Nanobody mutations at a helical surface of ATP synthase subunit delta

The surface covered by this nanobody lies near the amino terminus of the target sequence, which is ATP synthase subunit delta from Candidatus Falkowbacteria, or possibly one domain of it. Helices and adjoining loops present a hydrophobic patch alongside serines, glutamates, an asparagine and an arginine.

Target: MKITIKQYAQSLYESLAEIESEVDVKVALNNFVKLLSARRSLNKTGKIIAEFEKIWNREQGIVEGELVSAKKLDNGIIELLNCHIVKLLSIKEVNLANQIDKNILGGFIVKVGDTVIDGSVKNQLNNLKNKLIL

Starting binder: QLQLQESGPGLVKPSETLSLTCTVSGGSVSNVFYLWGWIRQPPGKGLEWIGHIDHEGYTEYEPSLENRVTISVDTSKNQFSLKLSSVTAADTAVYYCARINILSPSLHRGQGTLVTVSS

Computed backbone of the complex, before any changes:
Amino acid sequence: MKITIKQYAQSLYESLAEIESEVDVKVALNNFVKLLSARRSLNKTGKIIAEFEKIWNREQGIVEGELVSAKKLDNGIIELLNCHIVKLLSIKEVNLANQIDKNILGGFIVKVGDTVIDGSVKNQLNNLKNKLIL
Amino acid sequence: QLQLQESGPGLVKPSETLSLTCTVSGGSVSNVFYLWGWIRQPPGKGLEWIGHIDHEGYTEYEPSLENRVTISVDTSKNQFSLKLSSVTAADTAVYYCARINILSPSLHRGQGTLVTVSS
Repeated sequence: MKITIKQYAQSLYESLAEIESEVDVKVALNNFVKLLSARRSLNKTGKIIAEFEKIWNREQGIVEGELVSAKKLDNGIIELLNCHIVKLLSIKEVNLANQIDKNILGGFIVKVGDTVIDGSVKNQLNNLKNKLIL
Repeated sequence: QLQLQESGPGLVKPSETLSLTCTVSGGSVSNVFYLWGWIRQPPGKGLEWIGHIDHEGYTEYEPSLENRVTISVDTSKNQFSLKLSSVTAADTAVYYCARINILSPSLHRGQGTLVTVSS
């Protein structure tokens, strides 16, 4: 029976979460690599790490989302959006993947899970920028 | 936090089967980096390994006990168990369930339960 990517990642997260010292974490990670090598599964390392990061983010309250805008937004505006989203969703942190879509008529759209924030008017964008500058 | 709790009868008659259950909380018996084991300490003696089971149900037993011992895992209840058949007074001991971490070698054990084999 094969161990799945999710089983590896979930088991790794649970095992590492109870380790208190950085030295012991390094030992555990080295042994993890040795175990994967012994099981001829080193090719799965990338997928296991990706799944581990999803588990870590979920457990730390980090949520991933999508930011679509006509132009690259100022970093100050992005930070303000992040703060608003974390308060709105009661989460610790959000990671927004920025996408440029020239077909939107100005402003931005944020999608986080089922939540959509539509900042499509210049005034909303300018208000956010003005708050950041002031 | 990890907790291991032994349960089962404290008194077993000779020739009968000793049966214990370990209930695991704060961790999963399905973790691929853990082994779930049973250890005992007869009065006045040191600790003796009985056996262990992994997440897939593969077992390894102390050779002298192999023909009398069965360890099983129940993932739906997050429990694992010990059955030791044909007991004698020599099987009187404090029995501990344990988690063995093969990723960062360590052993966590429960508080133990005394099982007395007596008429």

Residues are numbered sequentially along each chain, without an antibody numbering scheme. All structures and effects here come from computation, and none was measured at the bench. Each mutant is made from, and compared with, the incumbent, meaning the best binder so far. Mutations are always in the binder, whose three recognition loops are CDR1, CDR2 and CDR3.

Problem 1. Consider Asn31→Asp in CDR1. Is it predicted to raise, lower, or preserve binding to the target?

Solution. It lowers predicted binding sharply. Binder Asn31 rests against target Ser11 and hydrogen-bonds to that residue's backbone and to target Ser15. The mutant cannot be placed reliably. Aspartate has a similar shape but cannot donate side-chain hydrogen bonds, which may be the trouble. The starting design remains the incumbent.

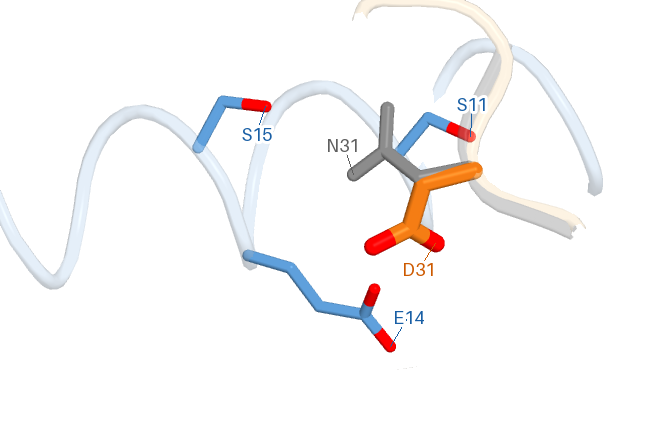
Asn31→Asp overlaid on the incumbent's pose near target Ser11, Glu14 and Ser15, with the old side chain gray, the new one orange and target residues blue. Throughout, dashed lines are the polar contacts of just the one model drawn; some don't hold up in repeat predictions, and the text doesn't count them.

Problem 2. Tell me if Gly57→Asp in CDR2 compromises predicted binding.

Solution. No, modelled binding is intact. Neither residue keeps a steady hold on the target, which probably explains the tolerance. Binder His55 gains a contact with target Ile3, without appreciable benefit, and the mutation is not kept.

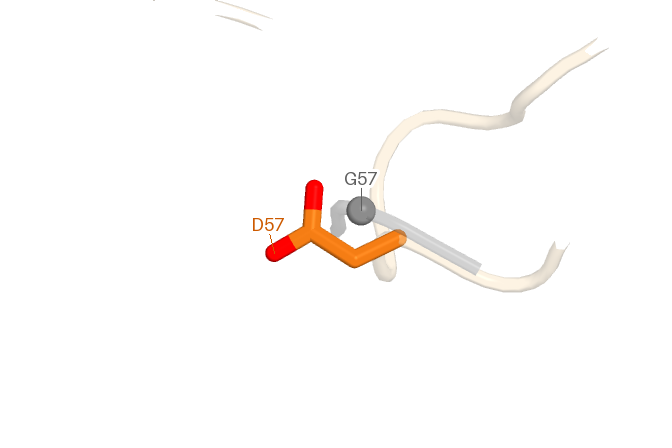
Gly57→Asp, with no target residue near enough to draw.

Problem 3. Does Arg99→Ile in CDR3 make this nanobody a better predicted binder?

Solution. No, it is predicted to be a worse one. Binder Arg99 forms a salt bridge with target Glu18, whereas the mutant finds no dependable binding position. A short, uncharged isoleucine cannot pair with a carboxylate, a likely reason for the decline. Arginine stays.

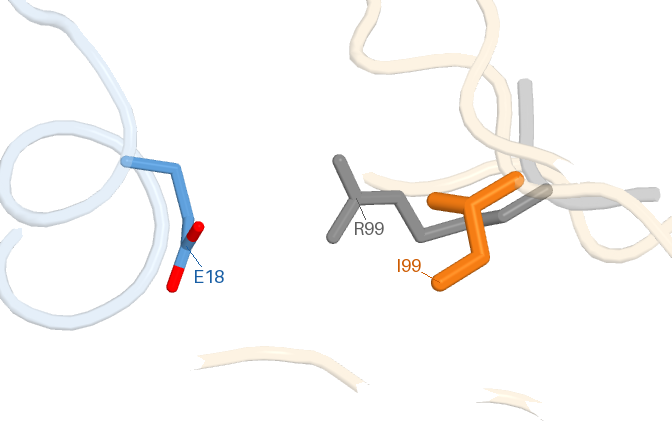
Arg99→Ile beside target Glu18.

Problem 4. How does Ile102→Gln in CDR3 alter the way the binder is expected to recognise the target?

Solution. Predicted recognition improves. The isoleucine has no lasting contact, while glutamine grazes target Asn31, Leu35 and Arg39. Elsewhere, the backbones of binder Ser28 and Val32 gain hydrogen bonds to target Glu14 and Arg39 respectively, and binder Ser104 settles against target Ile19. A polar residue may suit this rim and let the loops seat better. This mutant becomes the incumbent.

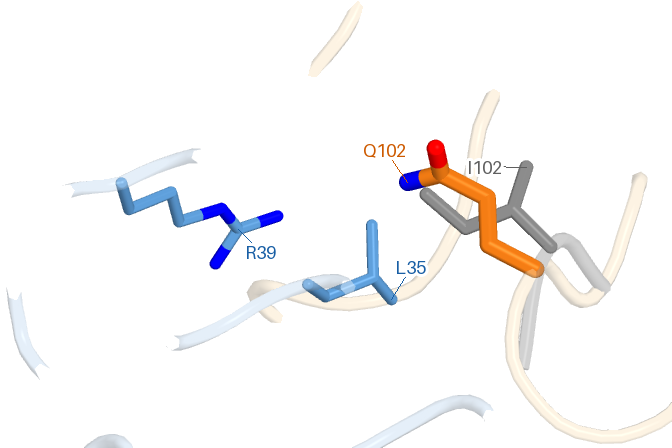
Ile102→Gln with target Leu35 and Arg39.

Problem 5. Might the CDR3 mutant Asn101→Ile be expected to bind the target more poorly?

Solution. Yes, much poorer binding is expected. In the incumbent, binder Asn101 hydrogen-bonds to target Glu18. With isoleucine, no trustworthy arrangement of the complex emerges. The cause could be the missing amide or the awkwardness of branching close to the backbone. The incumbent stands.

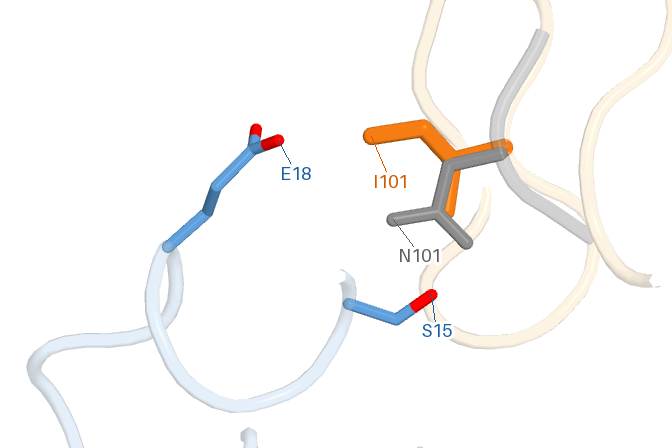
Asn101→Ile with target Ser15 and Glu18.

Problem 6. Consider Asn101→Leu. Does it raise, lower, or preserve computed binding?

Solution. It lowers computed binding greatly. The bond from binder Asn101 to target Glu18 again gives way to an uncertain placement. Leucine branches farther from the backbone than isoleucine, so losing the polar amide is the more plausible explanation for both results. Asparagine is retained.

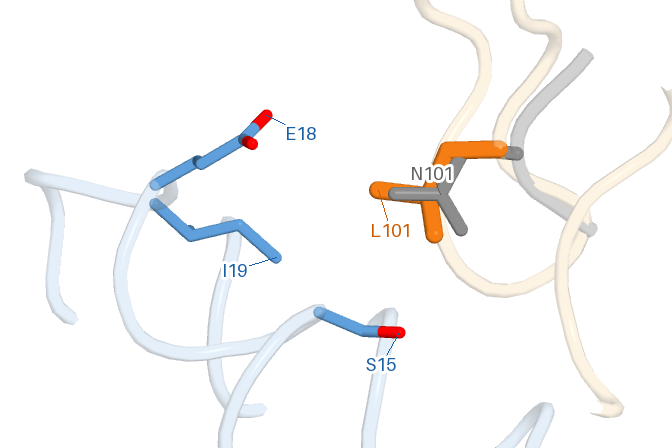
Asn101→Leu with target Ser15, Glu18 and Ile19.

Problem 7. Tell me if Tyr34→Ser + Tyr58→Lys, in CDR1 and CDR2, compromises modelled binding.

Solution. It doesn't; it strengthens it in the prediction. Binder Tyr34 leans on target Ser15 and hydrogen-bonds to it, and serine gives up both contacts. Binder position 58 has no steady partner before or after. Meanwhile, binder Asn101 gains a hydrogen bond to the backbone of target Ser15, perhaps because removing the ring at position 34 makes room. Neither mutation can be credited alone, and both pass into the new incumbent.

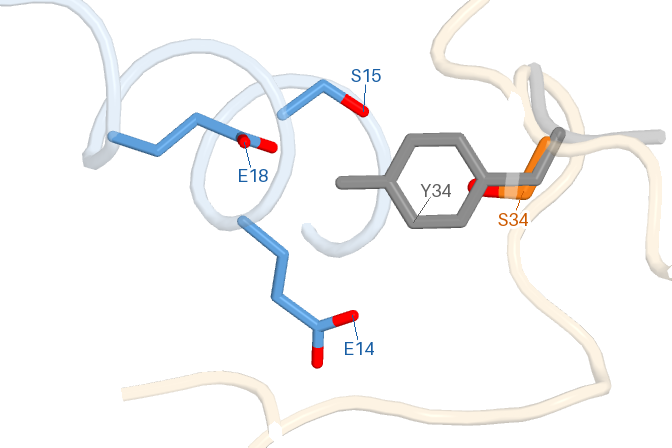
Tyr34→Ser with target Glu14, Ser15 and Glu18.

Problem 8. Does His55→Phe + Glu56→Asp in CDR2 make for a better predicted binder?

Solution. No, its predicted binding is about the same. Like the histidine, phenylalanine lies against target Ile3, and it also reaches target Arg39. Either acid at binder position 56 only brushes target Met1. The added contact brings the pair no net advantage, so the incumbent is unchanged.

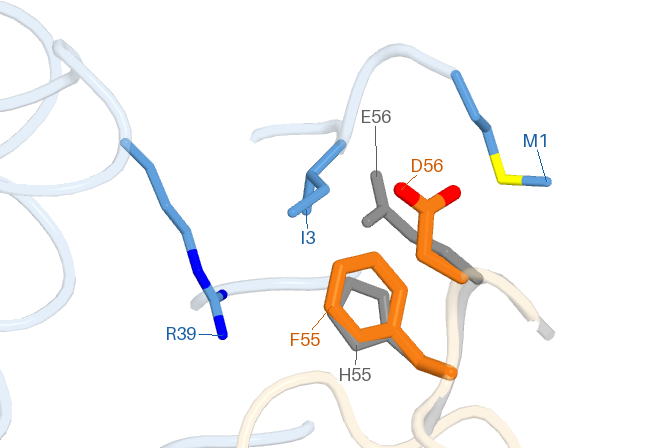
His55→Phe + Glu56→Asp with target Met1, Ile3 and Arg39.

Problem 9. How does Leu103→Gly in CDR3 alter modelled recognition of the target?

Solution. Modelled recognition worsens drastically. Binder Leu103 nestles among target Ser15, Ala28, Asn31 and Phe32, and its backbone hydrogen-bonds to target Asn31. The glycine mutant has no convincing fit. Removing the side chain presumably leaves this largely hydrophobic patch uncovered and loosens the loop. Leucine stays.

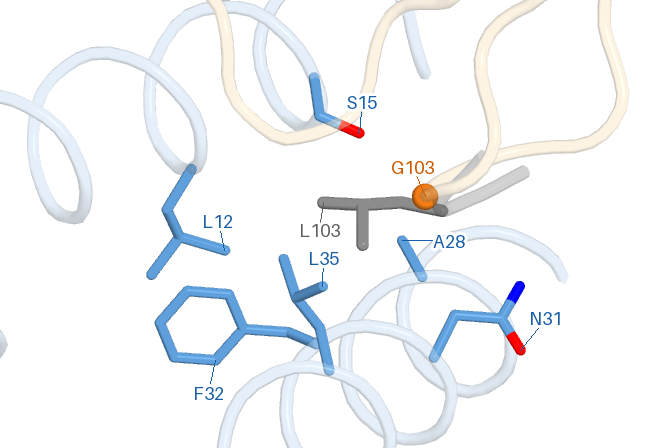
Leu103→Gly with target Leu12, Ser15, Ala28, Asn31, Phe32 and Leu35.

Problem 10. Might Asn31→Asp, made in the present incumbent, be expected to bind more poorly?

Solution. Yes, far poorer binding is expected. Binder Asn31 now hydrogen-bonds to target Glu14 as well as Ser15 and the Ser11 backbone. The mutant adopts a different pose, in which aspartate has no stable contact. Repulsion from target Glu14 may compound the loss of the hydrogen-bond donor. The mutation is discarded.

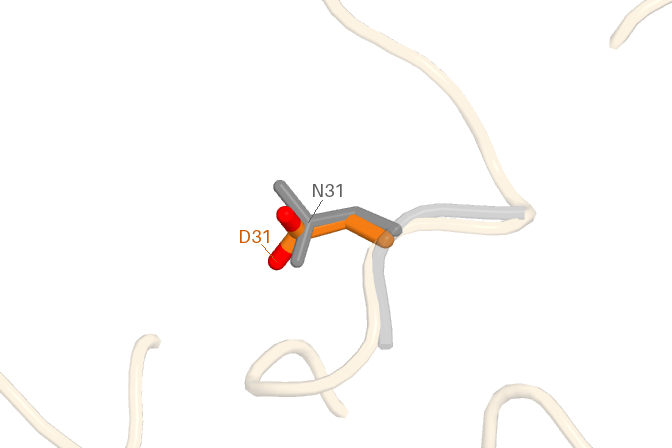
Asn31→Asp with the incumbent overlaid on the mutant's pose, and no target residue near enough to draw.

Problem 11. Consider Pro105→Ile in CDR3. Should it raise, lower, or preserve predicted binding?

Solution. It raises predicted binding. Both residues merely skim target Asn31, so their own contacts do not explain the gain. Binder Asn101 now presses against target Ser15 and binder Ser106 hydrogen-bonds to target Glu18, although binder Val32 loses its packing against target Ser11. Releasing proline's backbone constraint may let CDR3 adjust. This mutant takes over as incumbent.

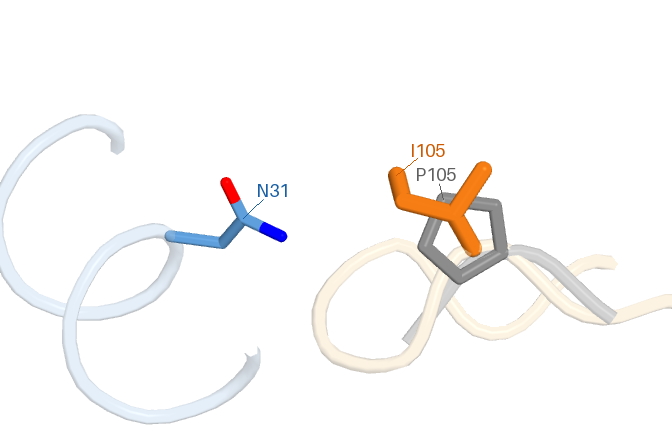
Pro105→Ile beside target Asn31.

Problem 12. Tell me if Val32→Pro in CDR1 compromises computed binding.

Solution. Yes, computed binding is compromised. Binder Val32 sits against target Ile3 and Tyr8, with backbone hydrogen bonds to target Ser11 and Arg39. Proline touches Tyr8 and Ser11 and keeps the Arg39 bond, but loses the Ile3 contact and the Ser11 bond, the latter probably because it has no backbone NH. Binder Phe33 also parts from target Leu35, and binder Ser106 loses its bond to target Glu18. Valine is kept.

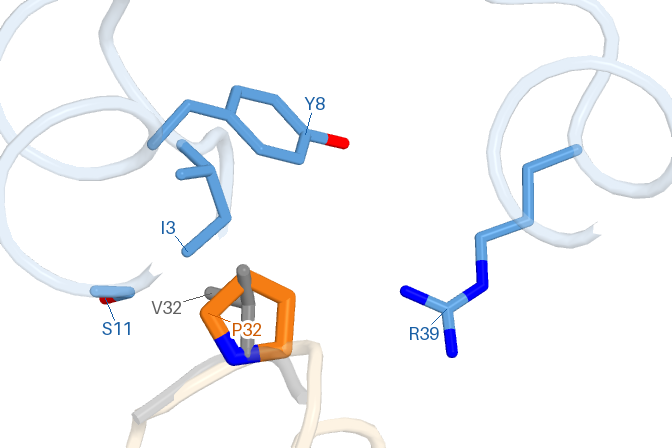
Val32→Pro with target Ile3, Tyr8, Ser11 and Arg39.

Problem 13. Does Asn31→Tyr + Asn101→Leu make the nanobody a better binder in the model?

Solution. No, a far worse one is predicted. Between them, the binder's two asparagines hydrogen-bond to target Ser11, Glu14, Ser15 and Glu18. Without them, the binder cannot be positioned with confidence. Tyrosine may be too bulky here, but Asn101→Leu is very damaging alone in Problem 6, so the tyrosine's share is unknown. Neither mutation is kept.

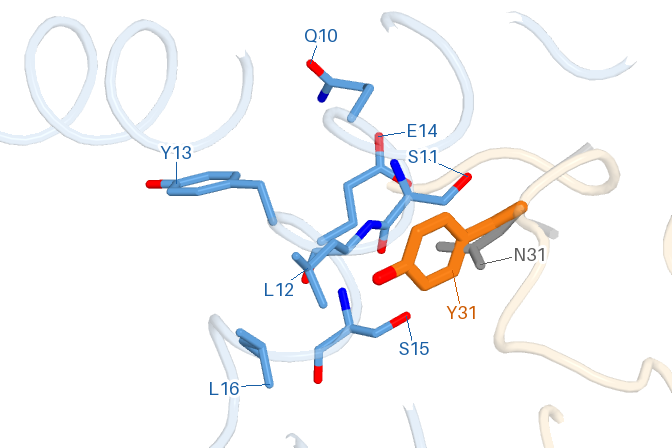
Asn31→Tyr overlaid on the incumbent's pose, with target residues Gln10 through Leu16.

Problem 14. How does Asn31→Asp + His55→Phe alter predicted recognition?

Solution. Predicted recognition worsens greatly. Aspartate still touches and hydrogen-bonds to target Ser11, but loses the bonds to that residue's backbone and to target Glu14 and Ser15, and brings its negative charge close to Glu14. Binder Asn101 exchanges its Glu18 bond and its previous Ser15 contacts for a different hydrogen bond to target Ser15. Phenylalanine adds target Met1 and Arg39 to the Ile3 contact. Given its effect alone, aspartate is the likely culprit. The incumbent holds.

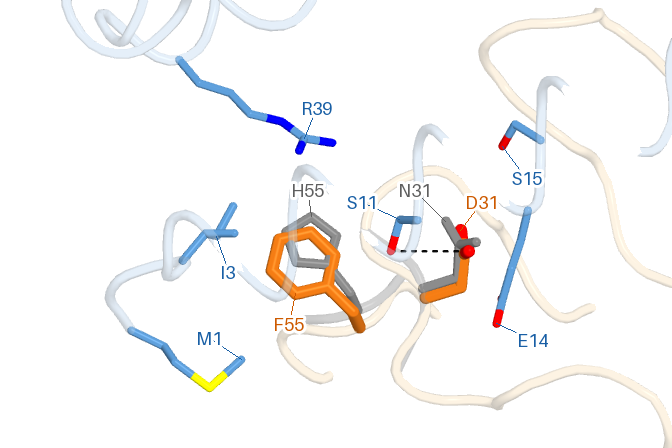
Asn31→Asp + His55→Phe with target Met1, Ile3, Ser11, Glu14, Ser15 and Arg39.

Problem 15. Might the Val32→Phe + His55→Phe mutant be expected to bind more poorly?

Solution. Yes, it is expected to bind much more poorly. At binder position 32, phenylalanine keeps the contacts with target Ile3, Tyr8 and Ser11 but loses the backbone bond to target Arg39. Binder Phe33 loses target Tyr8, and binder Ser106 loses its bond to target Glu18. In return, binder Phe55 reaches target Met1 as well as Ile3, and binder Glu56 forms a salt bridge with Arg39. Two new rings may crowd this corner, though their effects are not separated. Both are dropped.

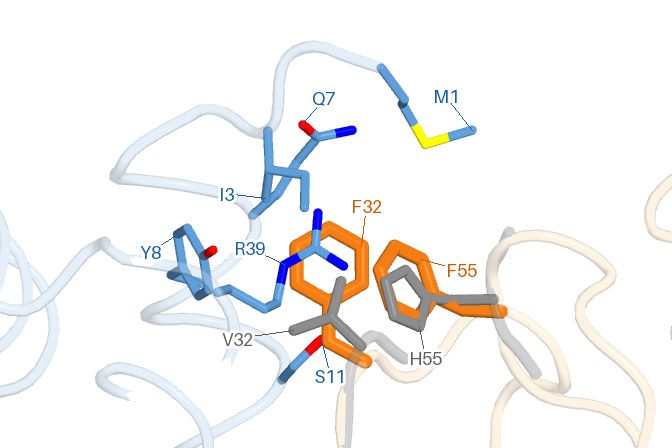
Val32→Phe + His55→Phe with target Met1, Ile3, Gln7, Tyr8, Ser11 and Arg39.

Problem 16. Consider Leu103→Thr. Does it raise, lower, or preserve modelled binding?

Solution. It lowers modelled binding steeply. Threonine retains contact with target Ala28 and Phe32 and the backbone bond to target Asn31, but no longer fits against target Ser15 or Asn31. The bond from binder Ser106 to target Glu18 also disappears. Together with the glycine result, this suggests that the site needs leucine's reach and nonpolar bulk. The incumbent remains.

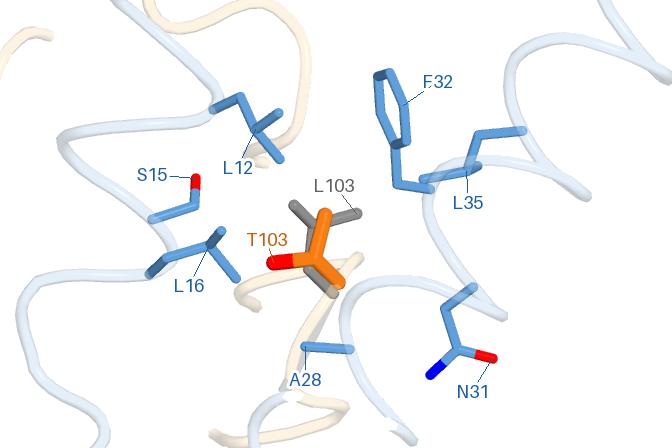
Leu103→Thr among target residues including Ser15, Ala28, Asn31 and Phe32.

The best design overall is the mutant of Problem 11, carrying Tyr34→Ser + Tyr58→Lys + Ile102→Gln + Pro105→Ile. Its predicted binding is far better than that of the starting design, with moderate confidence in the modelled interface.

Final binder: QLQLQESGPGLVKPSETLSLTCTVSGGSVSNVFSLWGWIRQPPGKGLEWIGHIDHEGKTEYEPSLENRVTISVDTSKNQFSLKLSSVTAADTAVYYCARINQLSISLHRGQGTLVTVSS

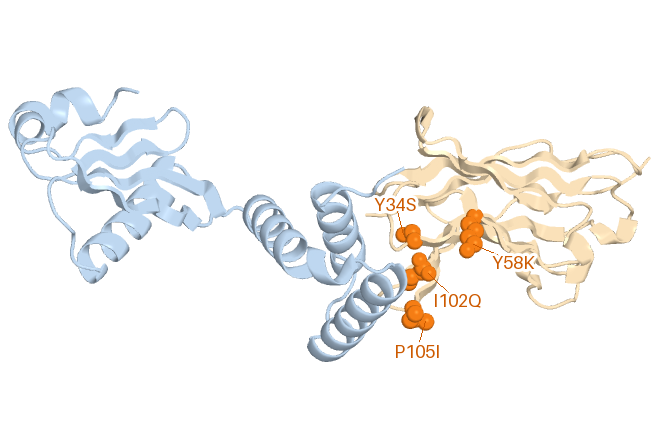
The final complex, with the target pale blue, the binder pale orange and side chains that differ from the start as orange spheres.

The predictions favor a binder that covers this target's hydrophobic patch with side chains of the appropriate size. Binder Leu103 supplies nonpolar bulk against target Ala28 and Phe32. Binder Val32 offers a compact side chain to target Ile3 and Tyr8, with a backbone free to hydrogen-bond. Binder Phe33 spreads its ring over target Tyr8, Leu12, Phe32 and Leu35, although no mutant tests it.

Along the polar stripe of target Ser11, Glu14, Ser15 and Glu18, the predictions favor neutral amides at binder positions 31 and 101 and a positive charge at 99, supported by a hydroxyl at 106. Around this core they prefer glutamine at 102, isoleucine over proline at 105, and serine at 34 together with lysine at 58, apparently because other residues then make better contacts. They disfavor an acid at binder position 31, aliphatic replacements at 99 or 101, a smaller residue at 103, proline at 32, and phenylalanines at 32 and 55 together.